The target is a DUF892 family protein from Bacteroidota.

Target sequence: MDINALRKKELSNLYAIFKQSNNYFNKAAISFLTDKNQLMLTYFIKFSGELQENITLLLNDLSINPGNTKDAIVQEITENLNEIIRMNIQSEVMEIGYLMSVNRLMGYQIANLENLSFFRNGDEKLEALIEATEEFKNIQQSIF

Starting minibinder: NAIGTLDRLDAKANREGKEEWKEIVAALQKTIKKVYDKIKEHHYYKGSAEEKDRILQEGIALLRIFRAEVAAGAAIIDS

Predicted structure:
Amino acid sequence: MDINALRKKELSNLYAIFKQSNNYFNKAAISFLTDKNQLMLTYFIKFSGELQENITLLLNDLSINPGNTKDAIVQEITENLNEIIRMNIQSEVMEIGYLMSVNRLMGYQIANLENLSFFRNGDEKLEALIEATEEFKNIQQSIF
Amino acid sequence: NAIGTLDRLDAKANREGKEEWKEIVAALQKTIKKVYDKIKEHHYYKGSAEEKDRILQEGIALLRIFRAEVAAGAAIIDS
């Protein structure tokens, strides 16, 4: 495997991470959260959606087809998010558990975005994603 | 959630090409932009804790308006 094959693999997985995360959050029932946390997650959902769009544009620029790539870690975290809502527990505890799992997901998304620095080649869209990672970290800090 | 609903209404208005529906979606997009702008204002505000909280409460109020507007827009477009 050469560096170009590794880049294709890593970008395909990054796409899967964001697509699966955003598919979950666009349907997520978050009305049980406090108004402050609903506001903050609304911003996170918007920004995560924009990152998915930008990842898609980068894949198109590089002629990379992600195929049916799936990320098992995102799948597990989003299943846990659904399970927390179903636990029928005290709403304050439910909110804390939900936010902890969202924070883990964001940490995983951020780590995979940071890995893009290994593939710097002057591509404008790649650099924009790397720069956007700092704003995503700021969003994480504002929620947690 | 309301963001997902807005995305669905946007797709439907574009697919069916109805200008009245596109105008409704455009208004909803304008409202959610105000929410995003207020969240950014709150995030970058470095002054008093009292003023930072006031900015947050404005963001929450705008989010509530957005939810109500999405529900009304969905009722029209999905009727």

Every structure here, and every verdict on whether binding rises, falls or holds, is computed rather than measured.

## Round 1: H43V

Q: The binder's H43, on helix 2, rests against the target's N138. Does H43V favour or disfavour binding?

A: It favours predicted binding, and this variant becomes the parent, the running best on which the next swap is made. The valine packs against the target's Y43. Nearby, the binder's I39 gains a contact with target M40, and its Y44 now packs against target E135. A compact, nonpolar side chain probably suits the tyrosine ring and lets this stretch of helix settle closer.

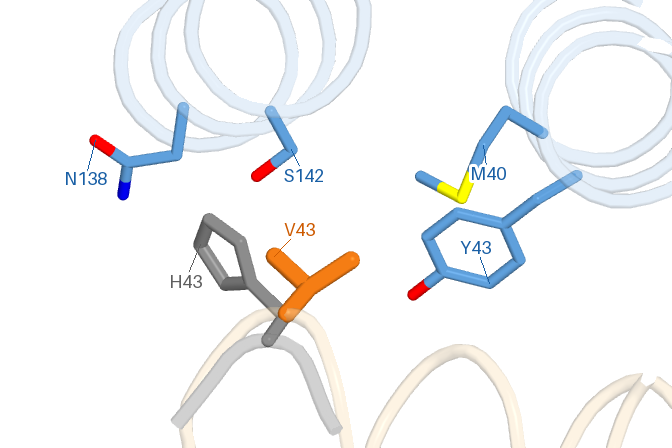
H43V beside target M40, Y43, N138 and S142, with the old side chain in gray, the new one in orange and target residues in blue. Throughout, dashed lines are the polar contacts of just the one model drawn; some don't hold up in repeat predictions, and the text doesn't count them.

## Round 2: K40R

Q: The binder's K40, also on helix 2, lies against target Y43. How does binding shift, if at all, with K40R?

A: Predicted binding doesn't shift appreciably, so the parent keeps its lysine. Arginine holds on to Y43 and adds a salt bridge to target E135. An exposed charge pair has to compete with water, which may be why this one brings no clear gain.

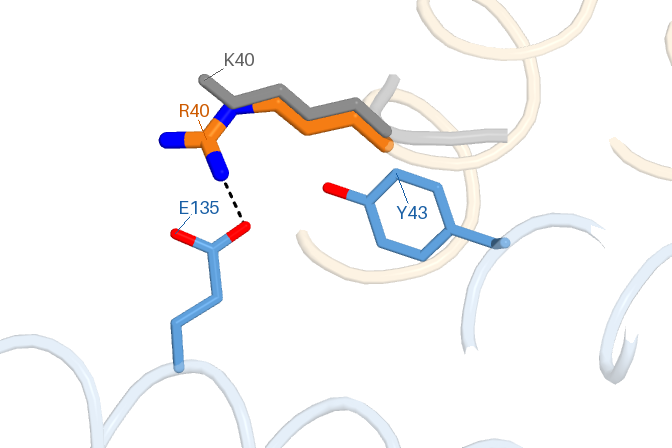
K40R beside target Y43 and E135.

## Round 3: L56F

Q: On helix 3, the binder's L56 touches target K36. Could L56F cost the binder some of its grip?

A: Yes, the modelled grip loosens, and leucine stays. Phenylalanine still touches K36 and also reaches target L39 and M40. Touching more residues need not mean fitting better, and the rigid ring may crowd a spot that leucine fills comfortably.

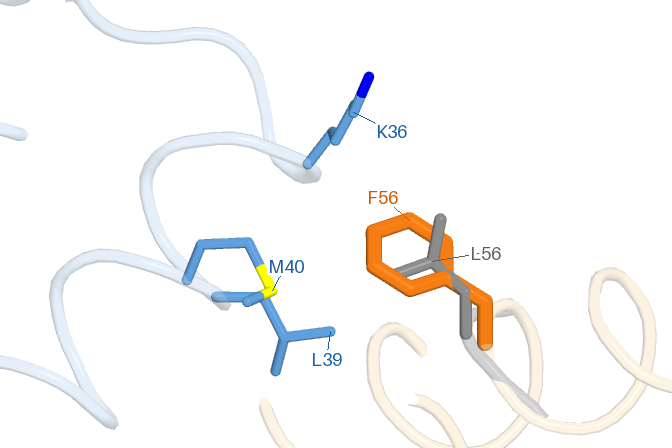
L56F with target K36, L39 and M40.

## Round 4: I60R

Q: The binder's I60, a turn further along helix 3, packs against target D35 and K36. Which bin does I60R belong in: stronger binder, weaker binder or no change?

A: Weaker binder, by a large predicted margin, so the swap is dropped. No reliable bound structure emerges, leaving no new contacts to inspect. Although D35 offers an opposite charge, a long, positive side chain may fit poorly in a packed site beside K36.

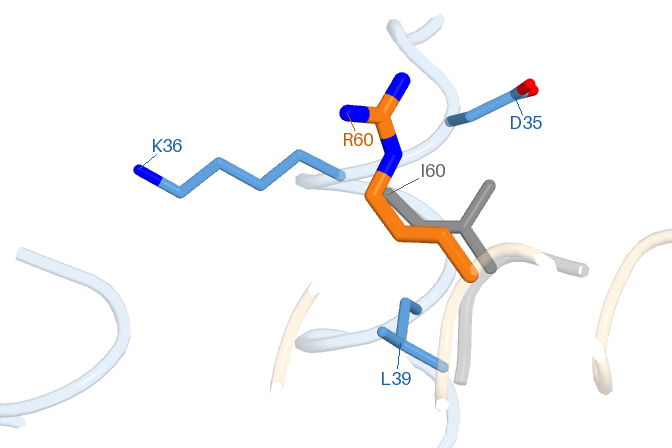
The I60R site with target D35, K36 and L39.

## Round 5: I60L

Q: Suppose I60L is introduced at that same contact with target D35 and K36. Is binding predicted to drop?

A: Yes, it is predicted to drop, and the parent is unchanged. Leucine keeps D35 but trades K36 for target L39. Since leucine and isoleucine are equal in size and both nonpolar, the likely issue is shape: isoleucine branches closer to the backbone.

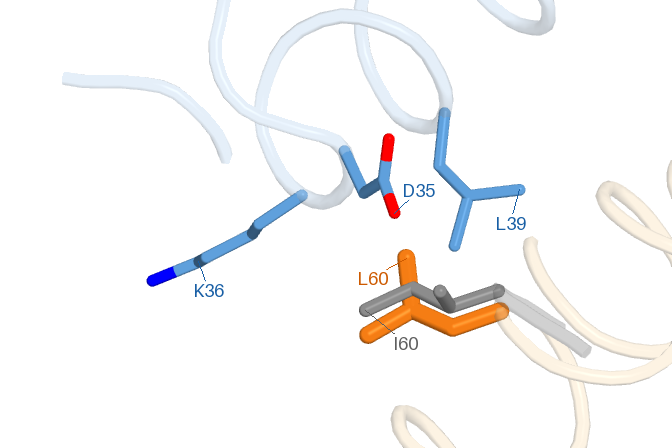
I60L next to target D35, K36 and L39.

## Round 6: I60M

Q: I60M puts an unbranched side chain where the binder's isoleucine meets target D35 and K36. Is this variant a stronger binder than the parent?

A: No, it is computed to be weaker, and I60 remains. Methionine touches the same residues, so the contacts alone don't explain the loss. Taken together, the swaps here suggest a preference for isoleucine's compact, relatively rigid shape.

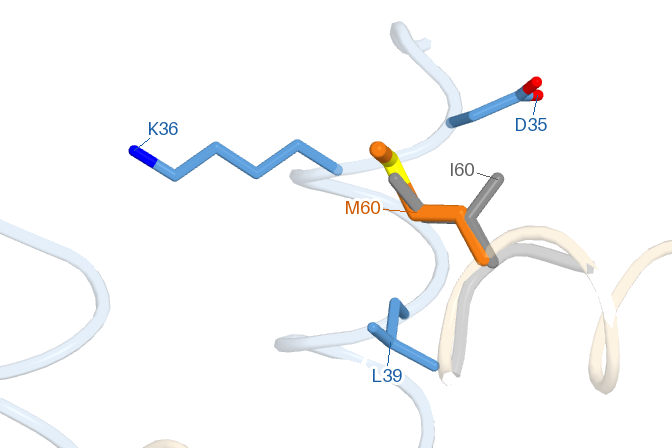
I60M alongside target D35, K36 and L39.

## Round 7: V43E

Q: The parent's V43, on helix 2, sits against target Y43. Does V43E favour or disfavour binding?

A: It disfavours binding in the prediction, so valine is kept. The glutamate lands close to target E135, another negative charge. The binder's K40 also loses its packing against Y43, as does its Y44 against E135. Repulsion probably unsettles the whole patch.

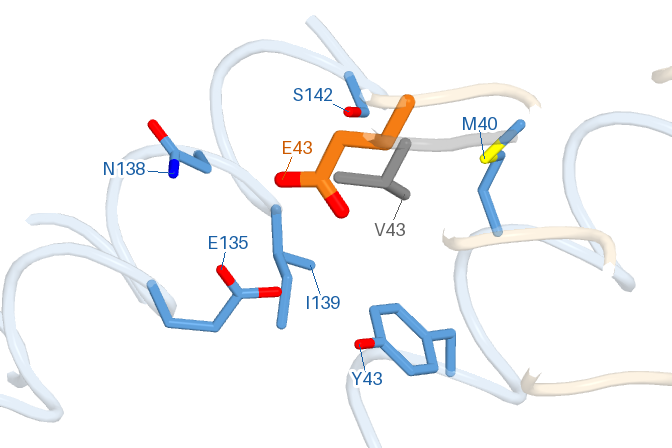
V43E among target M40, Y43, E135, N138, I139 and S142.

## Round 8: I39L

Q: The binder's I39, on helix 2, nestles among target L39, M40 and Y43. Which way, if any, does I39L move binding?

A: Predicted binding shifts downward, and the swap is set aside. Leucine touches the same target residues, but the binder's neighbouring K40 loses its contact with Y43. Moving the branch outward may put bulk where there is little room for it.

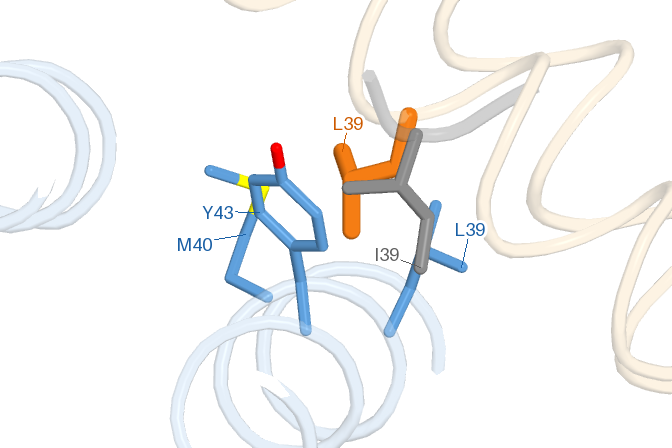
I39L with target L39, M40 and Y43.

## Round 9: I39A

Q: I39A trims that isoleucine, which meets target L39, M40 and Y43, to a methyl group. Could this cost some grip?

A: No, the predicted grip tightens, and I39A joins the parent. Alanine gives up M40 but still touches target L39 and Y43. Read alongside leucine's result, this suggests a tight space where a small side chain lets the helix sit more comfortably. Alanine's strong preference for helices may help too.

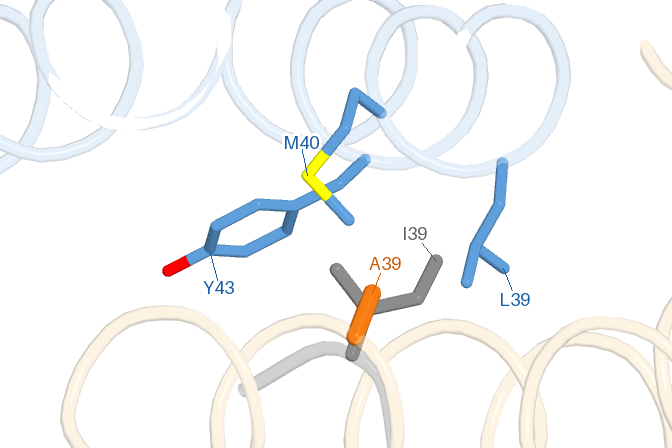
I39A facing target L39, M40 and Y43.

## Round 10: Y36I

Q: In the parent, Y36 on helix 2 leans on target K46. How does Y36I sort: stronger binder, weaker binder or no change?

A: Stronger binder, as modelled, and the swap is carried forward. Isoleucine packs against target T42 and Y43 as well as K46, while the binder's I60 picks up target L39. The smaller, branched side chain seems to fit this face of the target helix better than a broad ring does.

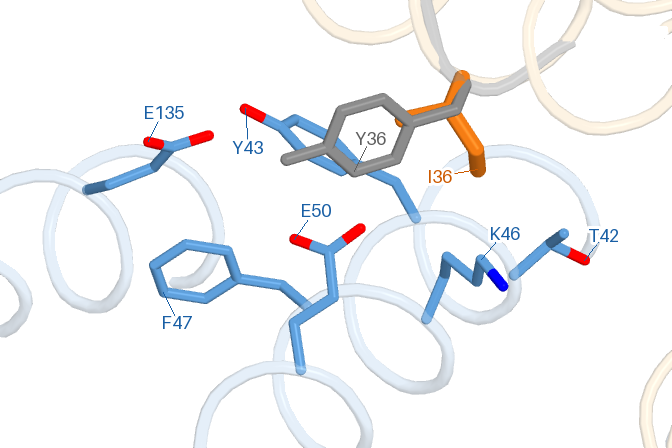
Y36I among target T42, Y43, K46, F47, E50 and E135.

## Round 11: I3V

Q: On helix 1, the binder's I3 contacts target T42 and I45. If I3V is introduced, is binding predicted to drop?

A: No, it is predicted to stay about level, and the parent keeps I3. The shorter valine touches target K46 instead. One small packing contact apparently stands in for another.

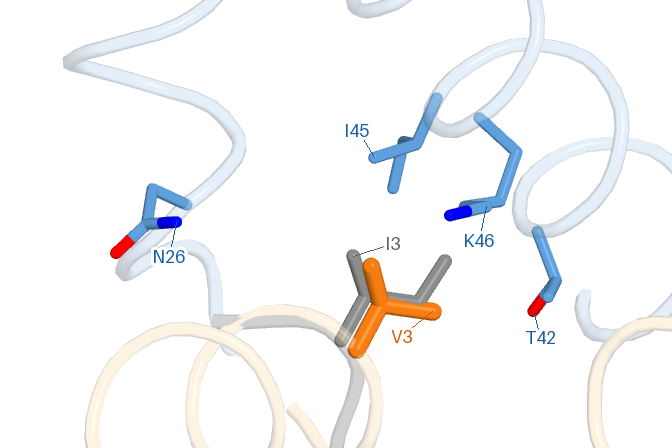
I3V near target N26, T42, I45 and K46.

## Round 12: K40R

Q: The binder's K40 now forms a salt bridge with target E135 as well as lying against target Y43. Is the K40R variant a stronger binder than this parent?

A: No, it is predicted to be far weaker, and lysine stays. The variant cannot be placed on the target with confidence, so its contacts offer no explanation. The same swap is neutral in round 2, before the parent carries Y36I/I39A. Perhaps the reshaped interface leaves less room for arginine's broad tip. A swap's effect can depend heavily on its neighbours.

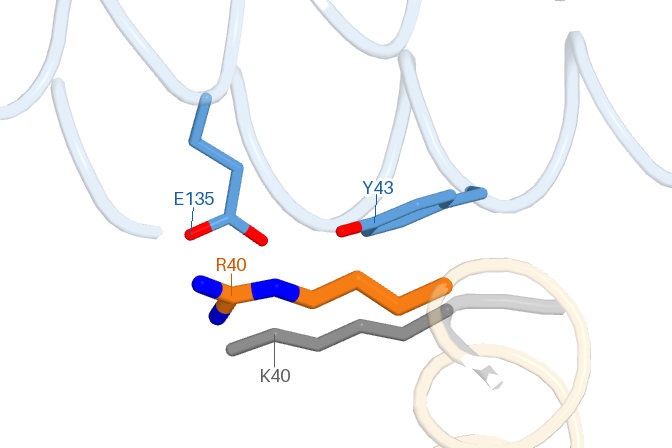
K40R, laid onto the parent's pose, with target Y43 and E135.

## Round 13: K40W

Q: K40W replaces the same lysine, which engages target Y43 and E135, with a large aromatic residue. Does that favour or disfavour binding?

A: It disfavours computed binding, so the parent stands. Tryptophan packs against Y43 but has no charge to pair with E135. Lysine probably suits this parent because its slim chain can lie along the ring while its tip reaches the acid.

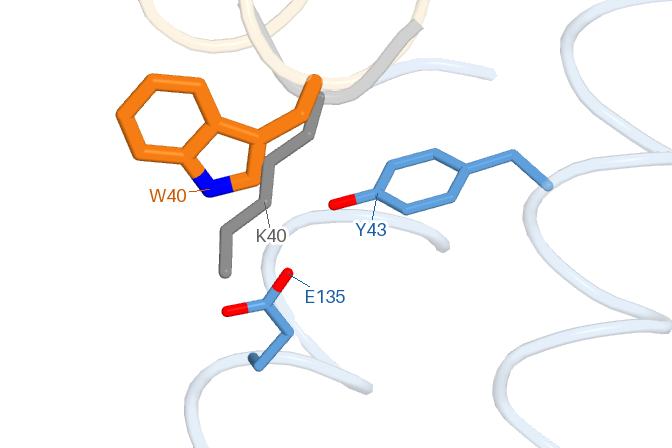
K40W beside target Y43 and E135.

## Round 14: Q29T

Q: The binder's Q29, earlier on helix 2, only grazes target K46. Does binding shift with Q29T?

A: There is no real shift in the prediction, and Q29 is retained. Threonine makes no consistent contact with the target, which suggests that the glutamine's fleeting touch contributes little.

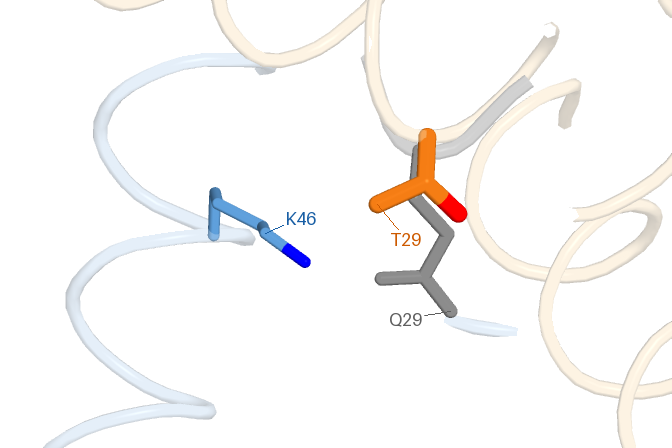
Q29T and target K46.

## Round 15: H42Y

Q: The binder's H42, on helix 2, rests on target M40. Could H42Y loosen the binder's hold?

A: No, the hold is predicted to tighten, and H42Y enters the parent. Tyrosine keeps M40 and extends to target K36, although the binder's I60 loses its contact with target L39. Aromatic rings pair well with methionine and with lysine's hydrocarbon stem, so the larger ring plausibly covers this patch better.

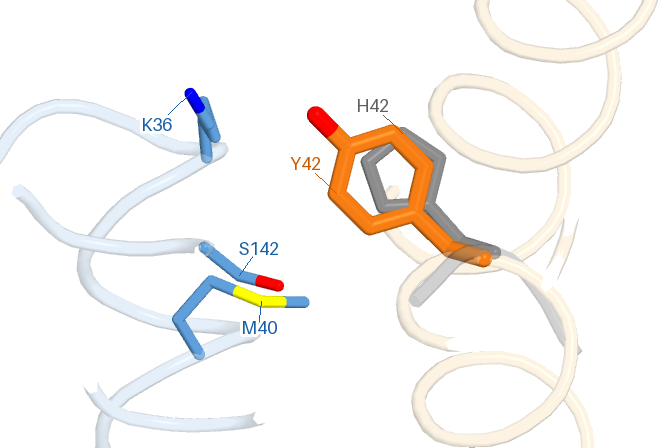
H42Y with target K36, M40 and S142.

## Round 16: D7A

Q: On helix 1, the binder's D7 just brushes target N26. Where does D7A fall: stronger binder, weaker binder or no change?

A: Essentially no change in computed binding, so D7 stays. Alanine has no lasting contact with the target. This position probably lies too far toward the rim for the lost charge to matter.

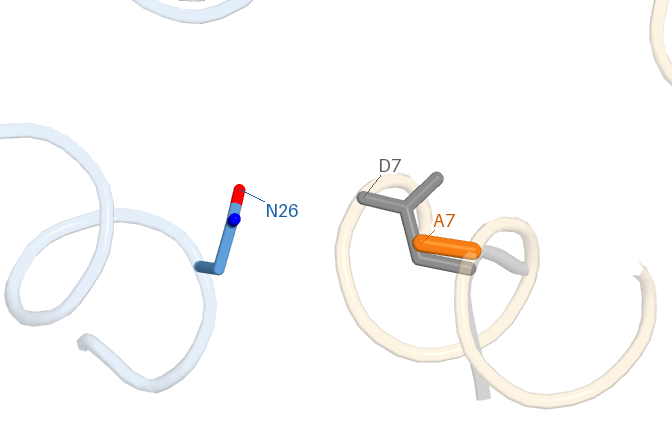
D7A and target N26.

## Round 17: R64E

Q: The binder's R64, on helix 3, forms a salt bridge with target D35. Assuming R64E reverses its charge, is binding predicted to drop?

A: No, it is predicted to hold roughly level, and the parent keeps R64. The salt bridge gives way to two negative charges sitting close together, so the contacts don't account for the result. Surrounding water and side-chain flexibility may soften both the attraction and the repulsion.

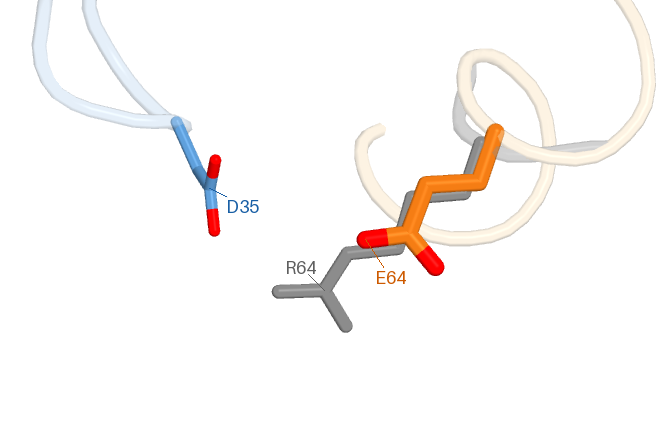
R64E beside target D35.

## The overall best

The best design of the series carries Y36I/I39A/H42Y/V43 in place of the starting residues, the last through H43V, all on helix 2. It is predicted to bind far better than the start, and its interface is modelled with confidence.

Final sequence: NAIGTLDRLDAKANREGKEEWKEIVAALQKTIKKVIDKAKEYVYYKGSAEEKDRILQEGIALLRIFRAEVAAGAAIIDS

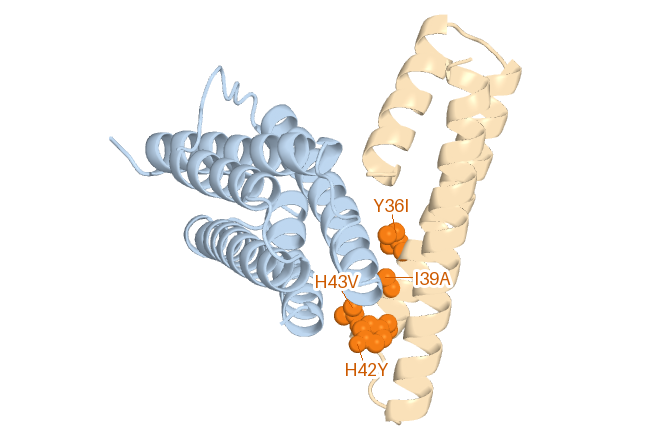
The whole final complex, with the target in pale blue, the binder in pale orange and the side chains that differ from the start as orange spheres.

## What this target wants

The predictions favour a close, mostly nonpolar fit along the target helix running from D35 to K46. On the binder's helix 2, that means compact side chains around target Y43: isoleucine at 36, alanine at 39 and valine at 43. There is room for a tyrosine at binder position 42, across target K36 and M40. With the compact residues in place, lysine is the preferred choice among those tried at 40, where it lies against Y43 and pairs with target E135.

On helix 3, the predictions favour leucine over phenylalanine at 56, and isoleucine over every alternative tried at 60. The final model also has binder L63 against target Q38 and L39, with hydrogen bonds from binder R67 to target Q38, binder Y44 to target N138, and binder N1 to the backbone of target F25 and A28. No swap tests how much these contribute. Binder positions 3, 7, 29 and 64 each tolerate the one swap tried.

The changes to avoid, by these predictions, are extra bulk at binder positions 40 and 56, leucine at 39, a different shape at 60, and a negative charge at 43, close to target E135. On this surface, how well a side chain fits appears to matter more than how many residues it touches.